User: The target is a eukaryotic large ribosomal subunit protein uL6 alpha-beta domain-containing protein.

Target sequence: MKVINSQKKITIPEGVTAEVKSRSVKITGPRGTLSKSFNHLSMDINLIKDKNIIQLDVWFGNKAQIACIKTVSSHIENMITGVTKGFEYKMRFVYAHFPINVAVVDSGRTVEIRNFFGEKIVRRIELLNGITCVRSEKVKDEIVLSGNDLELLSQSCATIQLRSAIKYKDVRKFLDGIYVSERNVIETN

Starting minibinder: GEFDEIMEIFEEIEQALLEMIDEAIEKAQTDDPEEKKRNKAIVELLFELLQALKDLQHYVIEQHQ

Predicted complex (target, then binder):
Amino acid sequence: MKVINSQKKITIPEGVTAEVKSRSVKITGPRGTLSKSFNHLSMDINLIKDKNIIQLDVWFGNKAQIACIKTVSSHIENMITGVTKGFEYKMRFVYAHFPINVAVVDSGRTVEIRNFFGEKIVRRIELLNGITCVRSEKVKDEIVLSGNDLELLSQSCATIQLRSAIKYKDVRKFLDGIYVSERNVIETN
Amino acid sequence: GEFDEIMEIFEEIEQALLEMIDEAIEKAQTDDPEEKKRNKAIVELLFELLQALKDLQHYVIEQHQ
């Protein structure tokens, strides 16, 4: 079943500027600039500059095409939040016999995992652009990653979690690892 | 064998716990302070369960050796 028009409007807050060219969206705010292309979707994306609104339109859409409106609007809203407030994920270490030792080096840009299952090899993960990490001051066995780009933040955390896994006999996974425990928008003072 | 089946069960339980943790983290991203507090407590409990499952898995592996 097709619907003549499905529409969603996203208000651009004060202090944020948006540029829309074809289906590419660029959002600039106090924390920086983010860009994302939606060229693969059958959707009109327009900037209504005098009202500071990004308008999404799907014409004669099926259920899947209409559902993409919510996904795209969420991406744009996350870009706005990212350049204004930023995002943070907290990750927690789980282990039995060998405490996982995590060092943060290169000014928060590289995470080093040591003593994973007693291994002497250091597992190094370089975080994606704009993503930084610190050790938690209050919580034992916790790191905090932060950045403006939620997708890159989520990917960096997924990489840490993937690289902190060991399989028993190639097919079974030990449960030791580093796992996401919180996802937050950074609060302003 | 039997050991392989047991290890597969650990992976299934782990996956279920991780899904529950992710859901609780998502629900904790609310402006309602009571709901946020409740879901953060659920995350704490689920991590305690994950640790216990982890300890049990290591015990089972050691007994198989």
């Amino acid at each position: 079943m097709k619907v003549i028009n499905s529409q969603k409007k996203i208000t651009i807050p004060e202090g944020v500027t948006a540029e829309v060219k074809s289906r590419s969206v660029k959002i600039t705010g106090p924390r920086g600039t983010l860009s994302k292309s939606f060229n693969h979707l059958s959707m009109d994306i327009n900037l209504i500059k005098d009202k500071n609104i990004i308008q999404l339109d799907v014409w004669f859409g099926n259920k899947a095409q209409i559902a993409c409106i919510k996904t795209v609007s969420s991406h744009i809203e996350n870009m706005i939040t990212g350049v204004t407030k930023g995002f943070e994920y907290k990750m927690r270490f789980v282990y039995a016999h060998f405490p996982i030792n995590v060092a943060v080096v290169d000014s928060g840009r590289t995470v080093e995992i040591r003593n994973f299952f007693g291994e002497k090899i250091v597992r190094r993960i370089e975080l994606l652009n704009g993503i930084t990490c610190v050790r938690s001051e209050k919580v034992k066995d916790e790191i905090v990653l932060s950045g403006n780009d939620l997708e890159l933040l989520s990917q960096s955390c997924a990489t840490i979690q993937l690289r902190s896994a060991i399989k028993y006999k190639d097919v079974r996974k030990f449960l030791d690892g580093i796992y996401v425990s919180e996802r937050n928008v950074i609060e302003t003072n | 064998g039997e050991f392989d089946e047991i290890m597969e069960i650990f992976e299934e339980i782990e996956q279920a716990l991780l899904e529950m943790i992710d859901e609780a983290i998502e629900k904790a991203q609310t402006d309602d302070p009571e709901e946020k507090k409740r879901n953060k407590a659920i995350v704490e409990l689920l991590f305690e369960l994950l640790q216990a499952l982890k300890d049990l898995q290591h015990y089972v592996i050691e007994q198989h050796q």

All structures and binding effects here are computed predictions, not experimental measurements.

What does Ile25→Val do in the binder's first helix?

Model: Predicted affinity is much higher, and this variant becomes the current lead. Isoleucine lies against target strand residues Val180, Ser181, Glu182 and Arg183, and valine keeps all but Val180. The smaller branched side chain may fit this strand more comfortably.

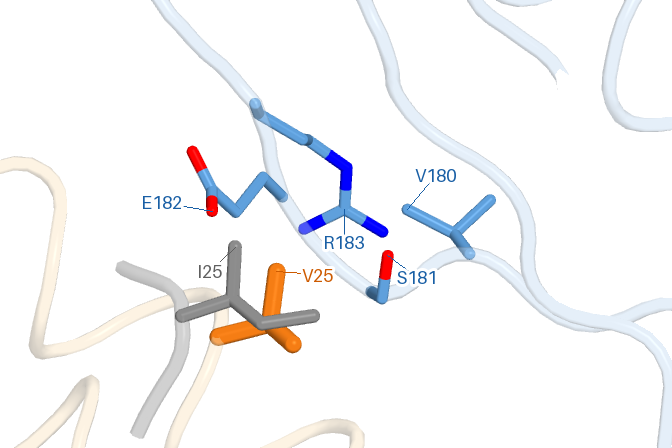
Ile25→Val beside target Val180 to Arg183, with the old side chain gray, the new one orange and target residues blue. The close-ups each come from a single predicted structure, whose polar contacts are dashed; the text counts only contacts that most of the models share.

User: What about Lys40→Arg in the second helix?

Model: This variant is predicted to bind much more weakly, so lysine stays. Arginine preserves the salt bridge to target Glu182 and adds a hydrogen bond to target Asn184. Elsewhere, binder Leu18 loses target Leu175 while other packing appears. These contacts do not explain so large a drop.

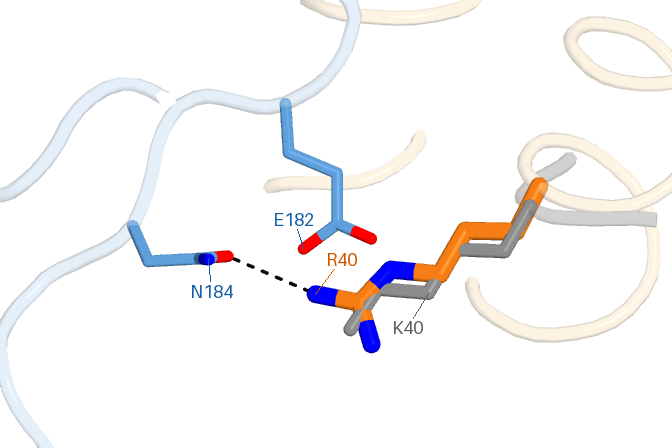
Lys40→Arg with target Glu182 and Asn184.

User: How does Glu11→Tyr/Ile61→Tyr fare, with an edit in each helix?

Model: The pair is predicted to be helpful and joins the current lead. Binder Tyr11 keeps glutamate's contact with target Lys173 and also reaches Leu175, while binder Tyr61 meets target Phe174 as isoleucine does. Aromatic rings may suit this partly hydrophobic loop, though neither edit can be credited alone.

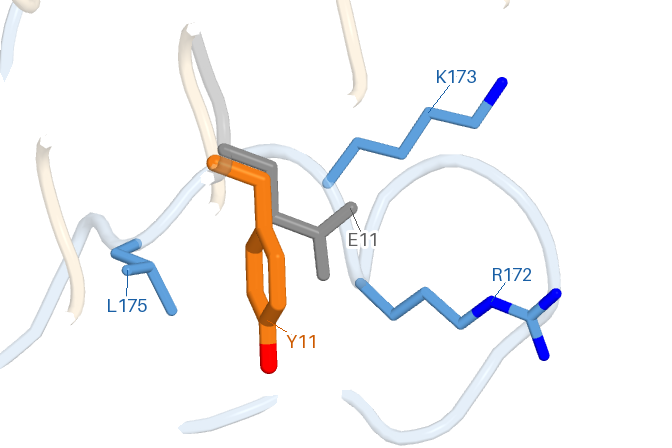
Glu11→Tyr with target Arg172, Lys173 and Leu175.

User: And Gln57→Lys in the second helix?

Model: Predicted affinity is lower, so glutamine remains. Both side chains hydrogen-bond to the backbone of target Lys173 and rest against Phe174. Added positive charge may be unwelcome near target Arg172 and Lys173.

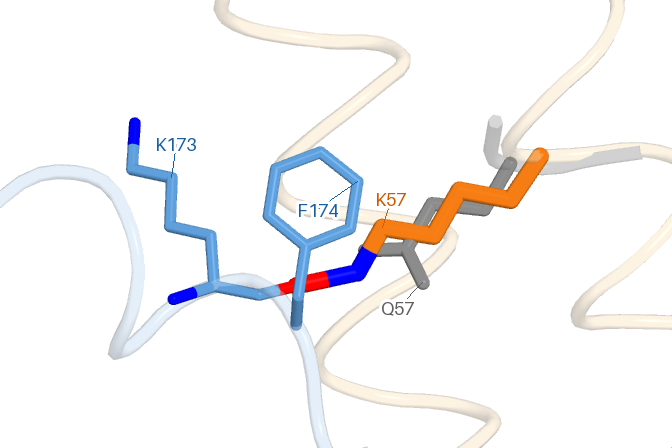
Gln57→Lys with target Lys173 and Phe174.

User: What happens with Lys54→Asn, a helical turn earlier?

Model: It is predicted to be harmless, but brings no gain and is not kept. Lysine lies along target Val94 and Tyr95 and forms a salt bridge with Asp176, whereas asparagine only hydrogen-bonds to Asp176. New contacts elsewhere, including binder His58 with target Phe117 and Asp176, may compensate.

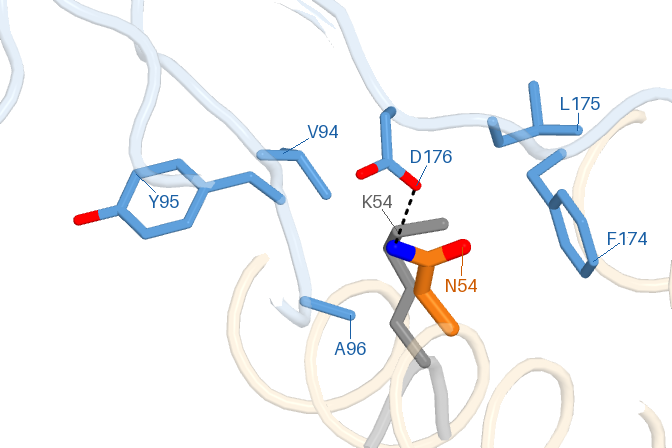
Lys54→Asn with target Val94, Tyr95 and Asp176.

User: What about Glu14→Thr/Gln51→Ile, across both helices?

Model: Together they are predicted to be harmful, and neither is kept. Binder Thr14 sits against target Leu175, which glutamate only grazes. Binder Ile51 loses glutamine's hydrogen bond to the backbone of target Tyr95 and finds no lasting partner. That loss is a plausible cause, although the pair does not isolate it.

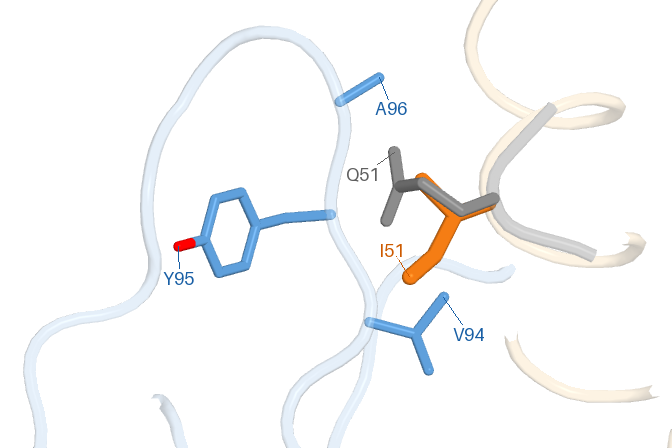
Gln51→Ile with target Val94, Tyr95 and Ala96.

User: How about Asp22→Tyr/Glu44→Gln, removing an acid from each helix?

Model: The variant is predicted to bind more weakly, so both acids stay. Binder Asp22 and Glu44 form salt bridges with target Arg183 and Arg92, respectively. Tyrosine only brushes Arg183, and glutamine holds Arg92 through a hydrogen bond. Losing charge pairing probably outweighs the contacts gained elsewhere, but each edit's share is unknown.

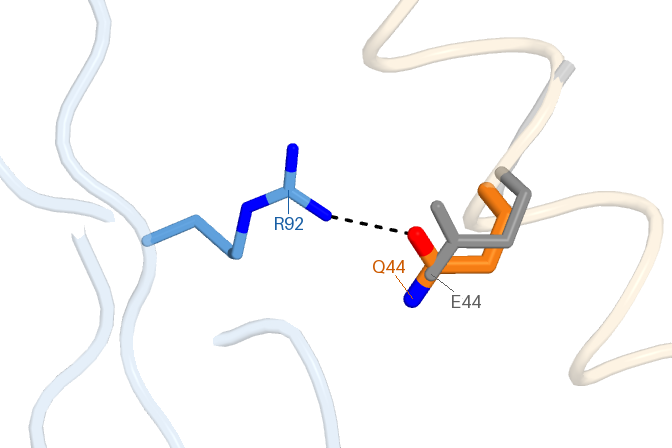
Glu44→Gln with target Arg92.

User: What does Glu14→Ala do by itself?

Model: Predicted affinity is about the same, and the current lead stands. Both residues make only marginal contact with target Leu175, suggesting that this glutamate contributes little. That casts more suspicion on Gln51→Ile in the earlier pair, though alanine is not threonine.

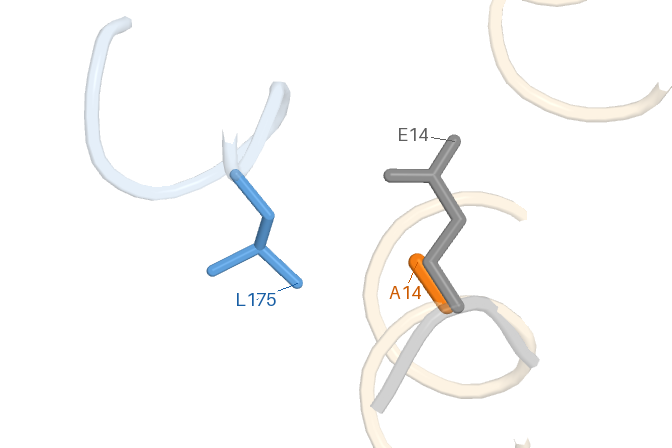
Glu14→Ala with target Leu175.

User: And Lys40→Ser?

Model: This edit is predicted to be harmful and is dropped. Serine loses lysine's packing and salt bridge with target Glu182, presumably because it is short and uncharged. Since arginine keeps the bridge and still fares badly, lysine's shape may matter along with its charge.

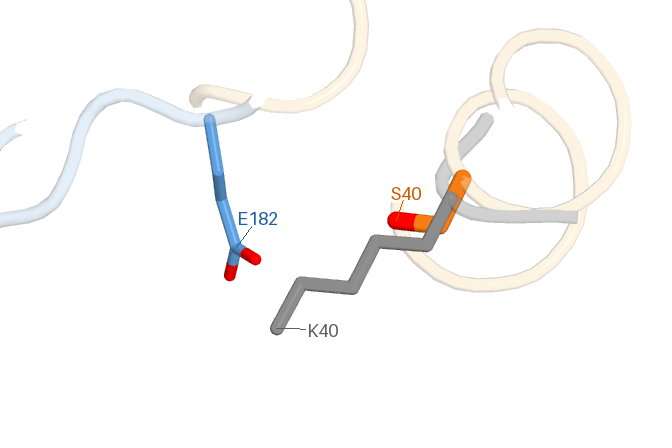
Lys40→Ser with target Glu182.

User: What about Glu62→Leu, near the binder's C-terminus?

Model: Predicted affinity is essentially unchanged, so glutamate stays. It only skims target His97, and leucine makes no persistent target contact. The position seems too peripheral for this swap to matter.

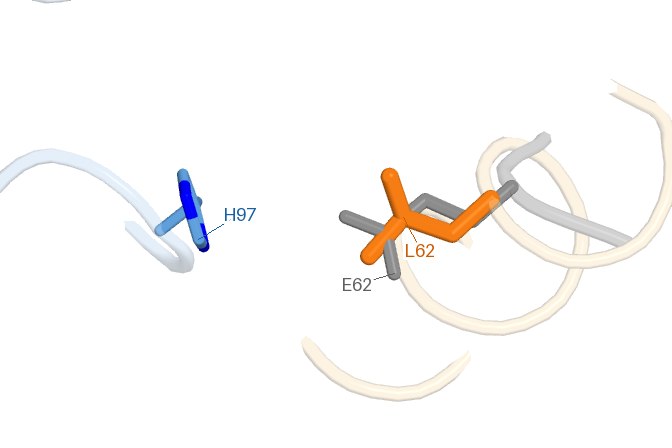
Glu62→Leu with target His97.

User: How does Val43→Leu fare in the second helix?

Model: Predicted affinity is much lower, and valine is retained. Either residue only grazes target Ser181, but with leucine, binder Lys40 loses its packing against target Glu182 and binder Val25 gains target Val180. The extra bulk may shift how the helices sit on the strand, though the direct contacts do not explain the penalty.

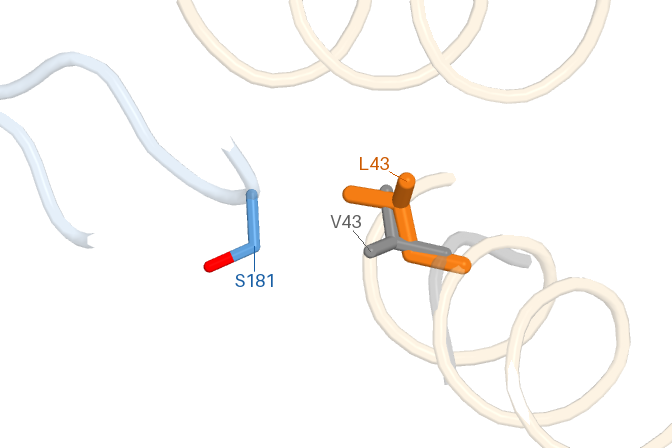
Val43→Leu with target Ser181.

User: And Asp55→Ser, farther along that helix?

Model: The swap is predicted to be harmless, without displacing the current lead. Both side chains make only glancing contact with target Ala96, so the negative charge appears dispensable here.

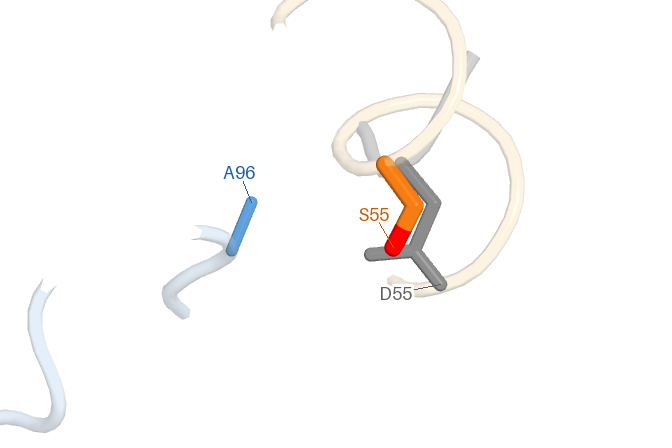
Asp55→Ser with target Ala96.

User: What does Phe47→His do in the middle of that helix?

Model: The variant is predicted to bind much more weakly, so phenylalanine stays. Its ring spans target strand residues Arg92, Val94 and Ser181, while histidine retains only Arg92. A smaller, more polar ring probably covers this surface poorly, and contacts gained elsewhere do not make up for it.

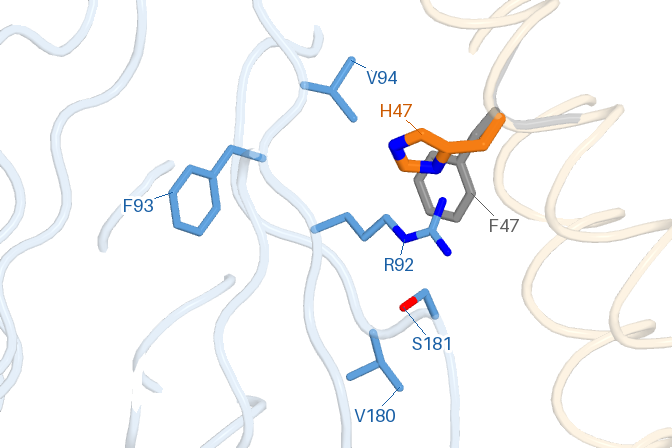
Phe47→His with target Arg92, Val94 and Ser181.

User: What about Lys54→Gln?

Model: Predicted affinity is lower, and the edit is discarded. Glutamine gives up lysine's packing against target Val94, Tyr95 and Asp176, along with the salt bridge, for hydrogen bonds to Asp176 and the Leu175 backbone. Asparagine loses the same interactions without penalty, so those losses alone cannot explain the result.

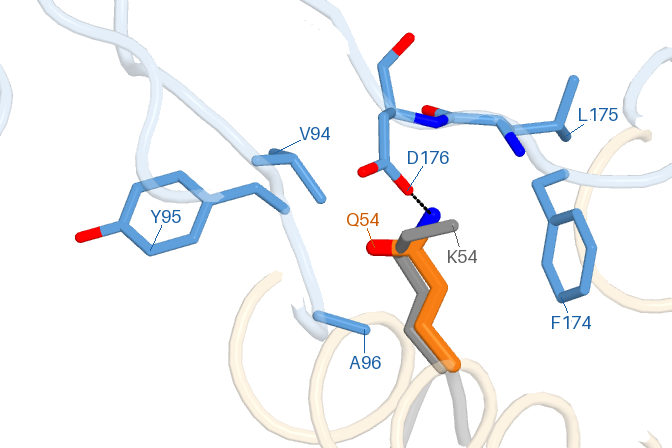
Lys54→Gln with target Val94, Tyr95, Leu175 and Asp176.

User: And His58→Gln, a turn farther on?

Model: The variant is predicted to bind about as tightly as the current lead and is not adopted. Glutamine keeps histidine's contacts with target loop residues Ala96 and His97 but loses Phe174, a contact that seems to add little with histidine.

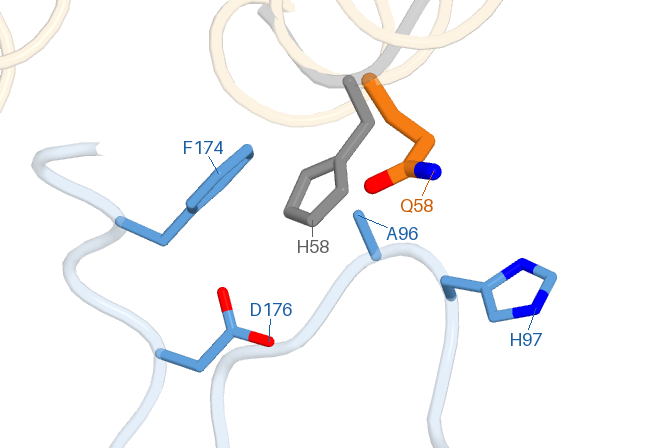
His58→Gln with target Ala96, His97 and Phe174.

User: What happens with Lys54→Trp/Gln57→Trp?

Model: This pair is predicted to be very harmful and is rejected. The original side chains supply a salt bridge to target Asp176 and a hydrogen bond to the target Lys173 backbone. The variant cannot be placed reliably on the target, so its contacts are unknown. Crowding by the bulky rings is only a possibility.

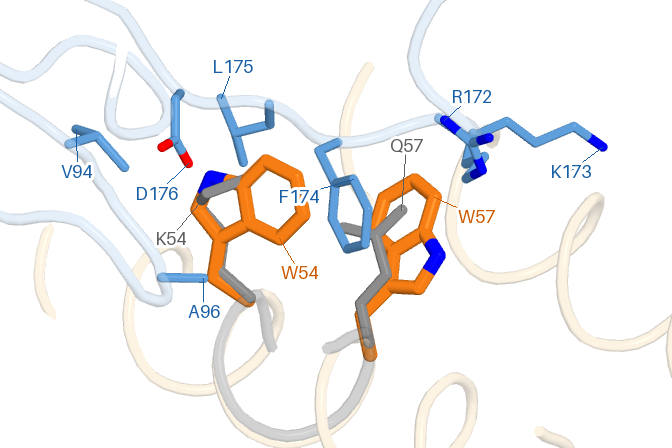
Lys54→Trp/Gln57→Trp with target Val94, Lys173, Phe174 and Asp176.

User: What happens with Lys54→Met/His58→Tyr?

Model: This variant is predicted to bind more tightly and becomes the current lead. Methionine keeps lysine's packing against target Val94, Tyr95 and Asp176 without the salt bridge. Tyrosine, like histidine, meets target Ala96, His97 and Phe174, and binder Met7 gains contact with target Phe174. Better nonpolar burial could explain the gain, but neither edit is tested alone.

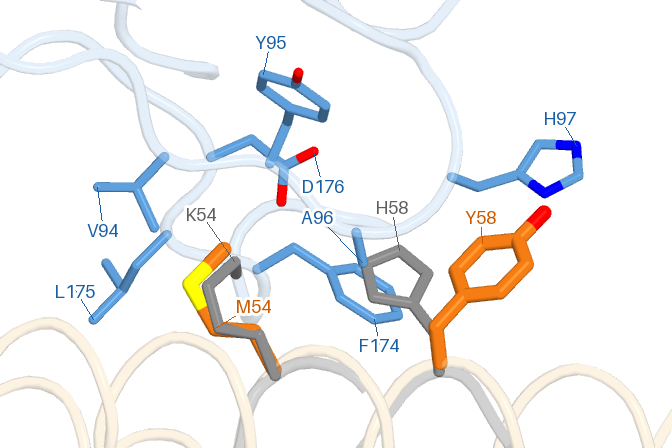
Lys54→Met/His58→Tyr with target Val94 to His97, Phe174 and Asp176.

User: Which design is best overall, and what does this target want from a binder?

Model: The best carries Glu11→Tyr/Ile25→Val/Lys54→Met/His58→Tyr/Ile61→Tyr. Its predicted affinity is much higher than the starting design's, and its interface is modelled with confidence.

Final sequence: GEFDEIMEIFYEIEQALLEMIDEAVEKAQTDDPEEKKRNKAIVELLFELLQALMDLQYYVYEQHQ

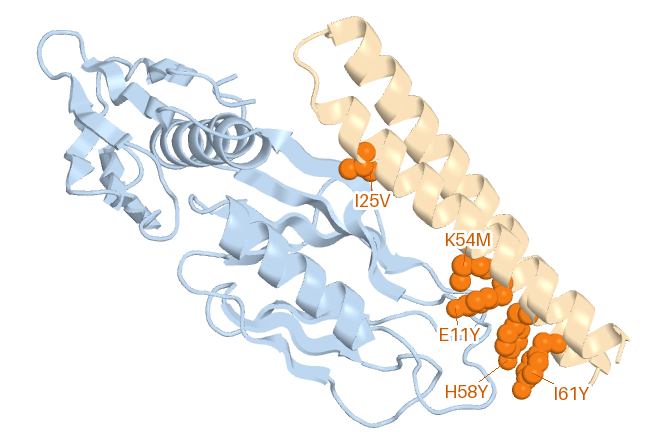
The final complex, with the target pale blue, the binder pale orange and side chains that differ from the start as orange spheres.

Against the target's strands, the predictions favor closely sized hydrophobic side chains: binder Val25 beside target Ser181 to Arg183, binder Val43 near target Ser181, and binder Phe47 across target Arg92, Val94 and Ser181. Around the target's loops, Tyr95 to His97 and Lys173 to Asp176, they favor tyrosines at binder positions 11, 58 and 61 and methionine at 54, although this evidence comes from paired edits.

They also favor keeping binder Lys40 opposite target Glu182 and a neutral Gln57 bonded to the target backbone. Less directly, they support binder Gln51 for its backbone hydrogen bond and the acids at 22 and 44 facing target arginines. Binder positions 14, 55 and 62 tolerate the single swaps tried.

In the binder, the predictions argue against extra bulk at 25 or 43, histidine at 47, arginine or serine at 40, lysine at 57, glutamine at 54, and tryptophans at 54 and 57 together.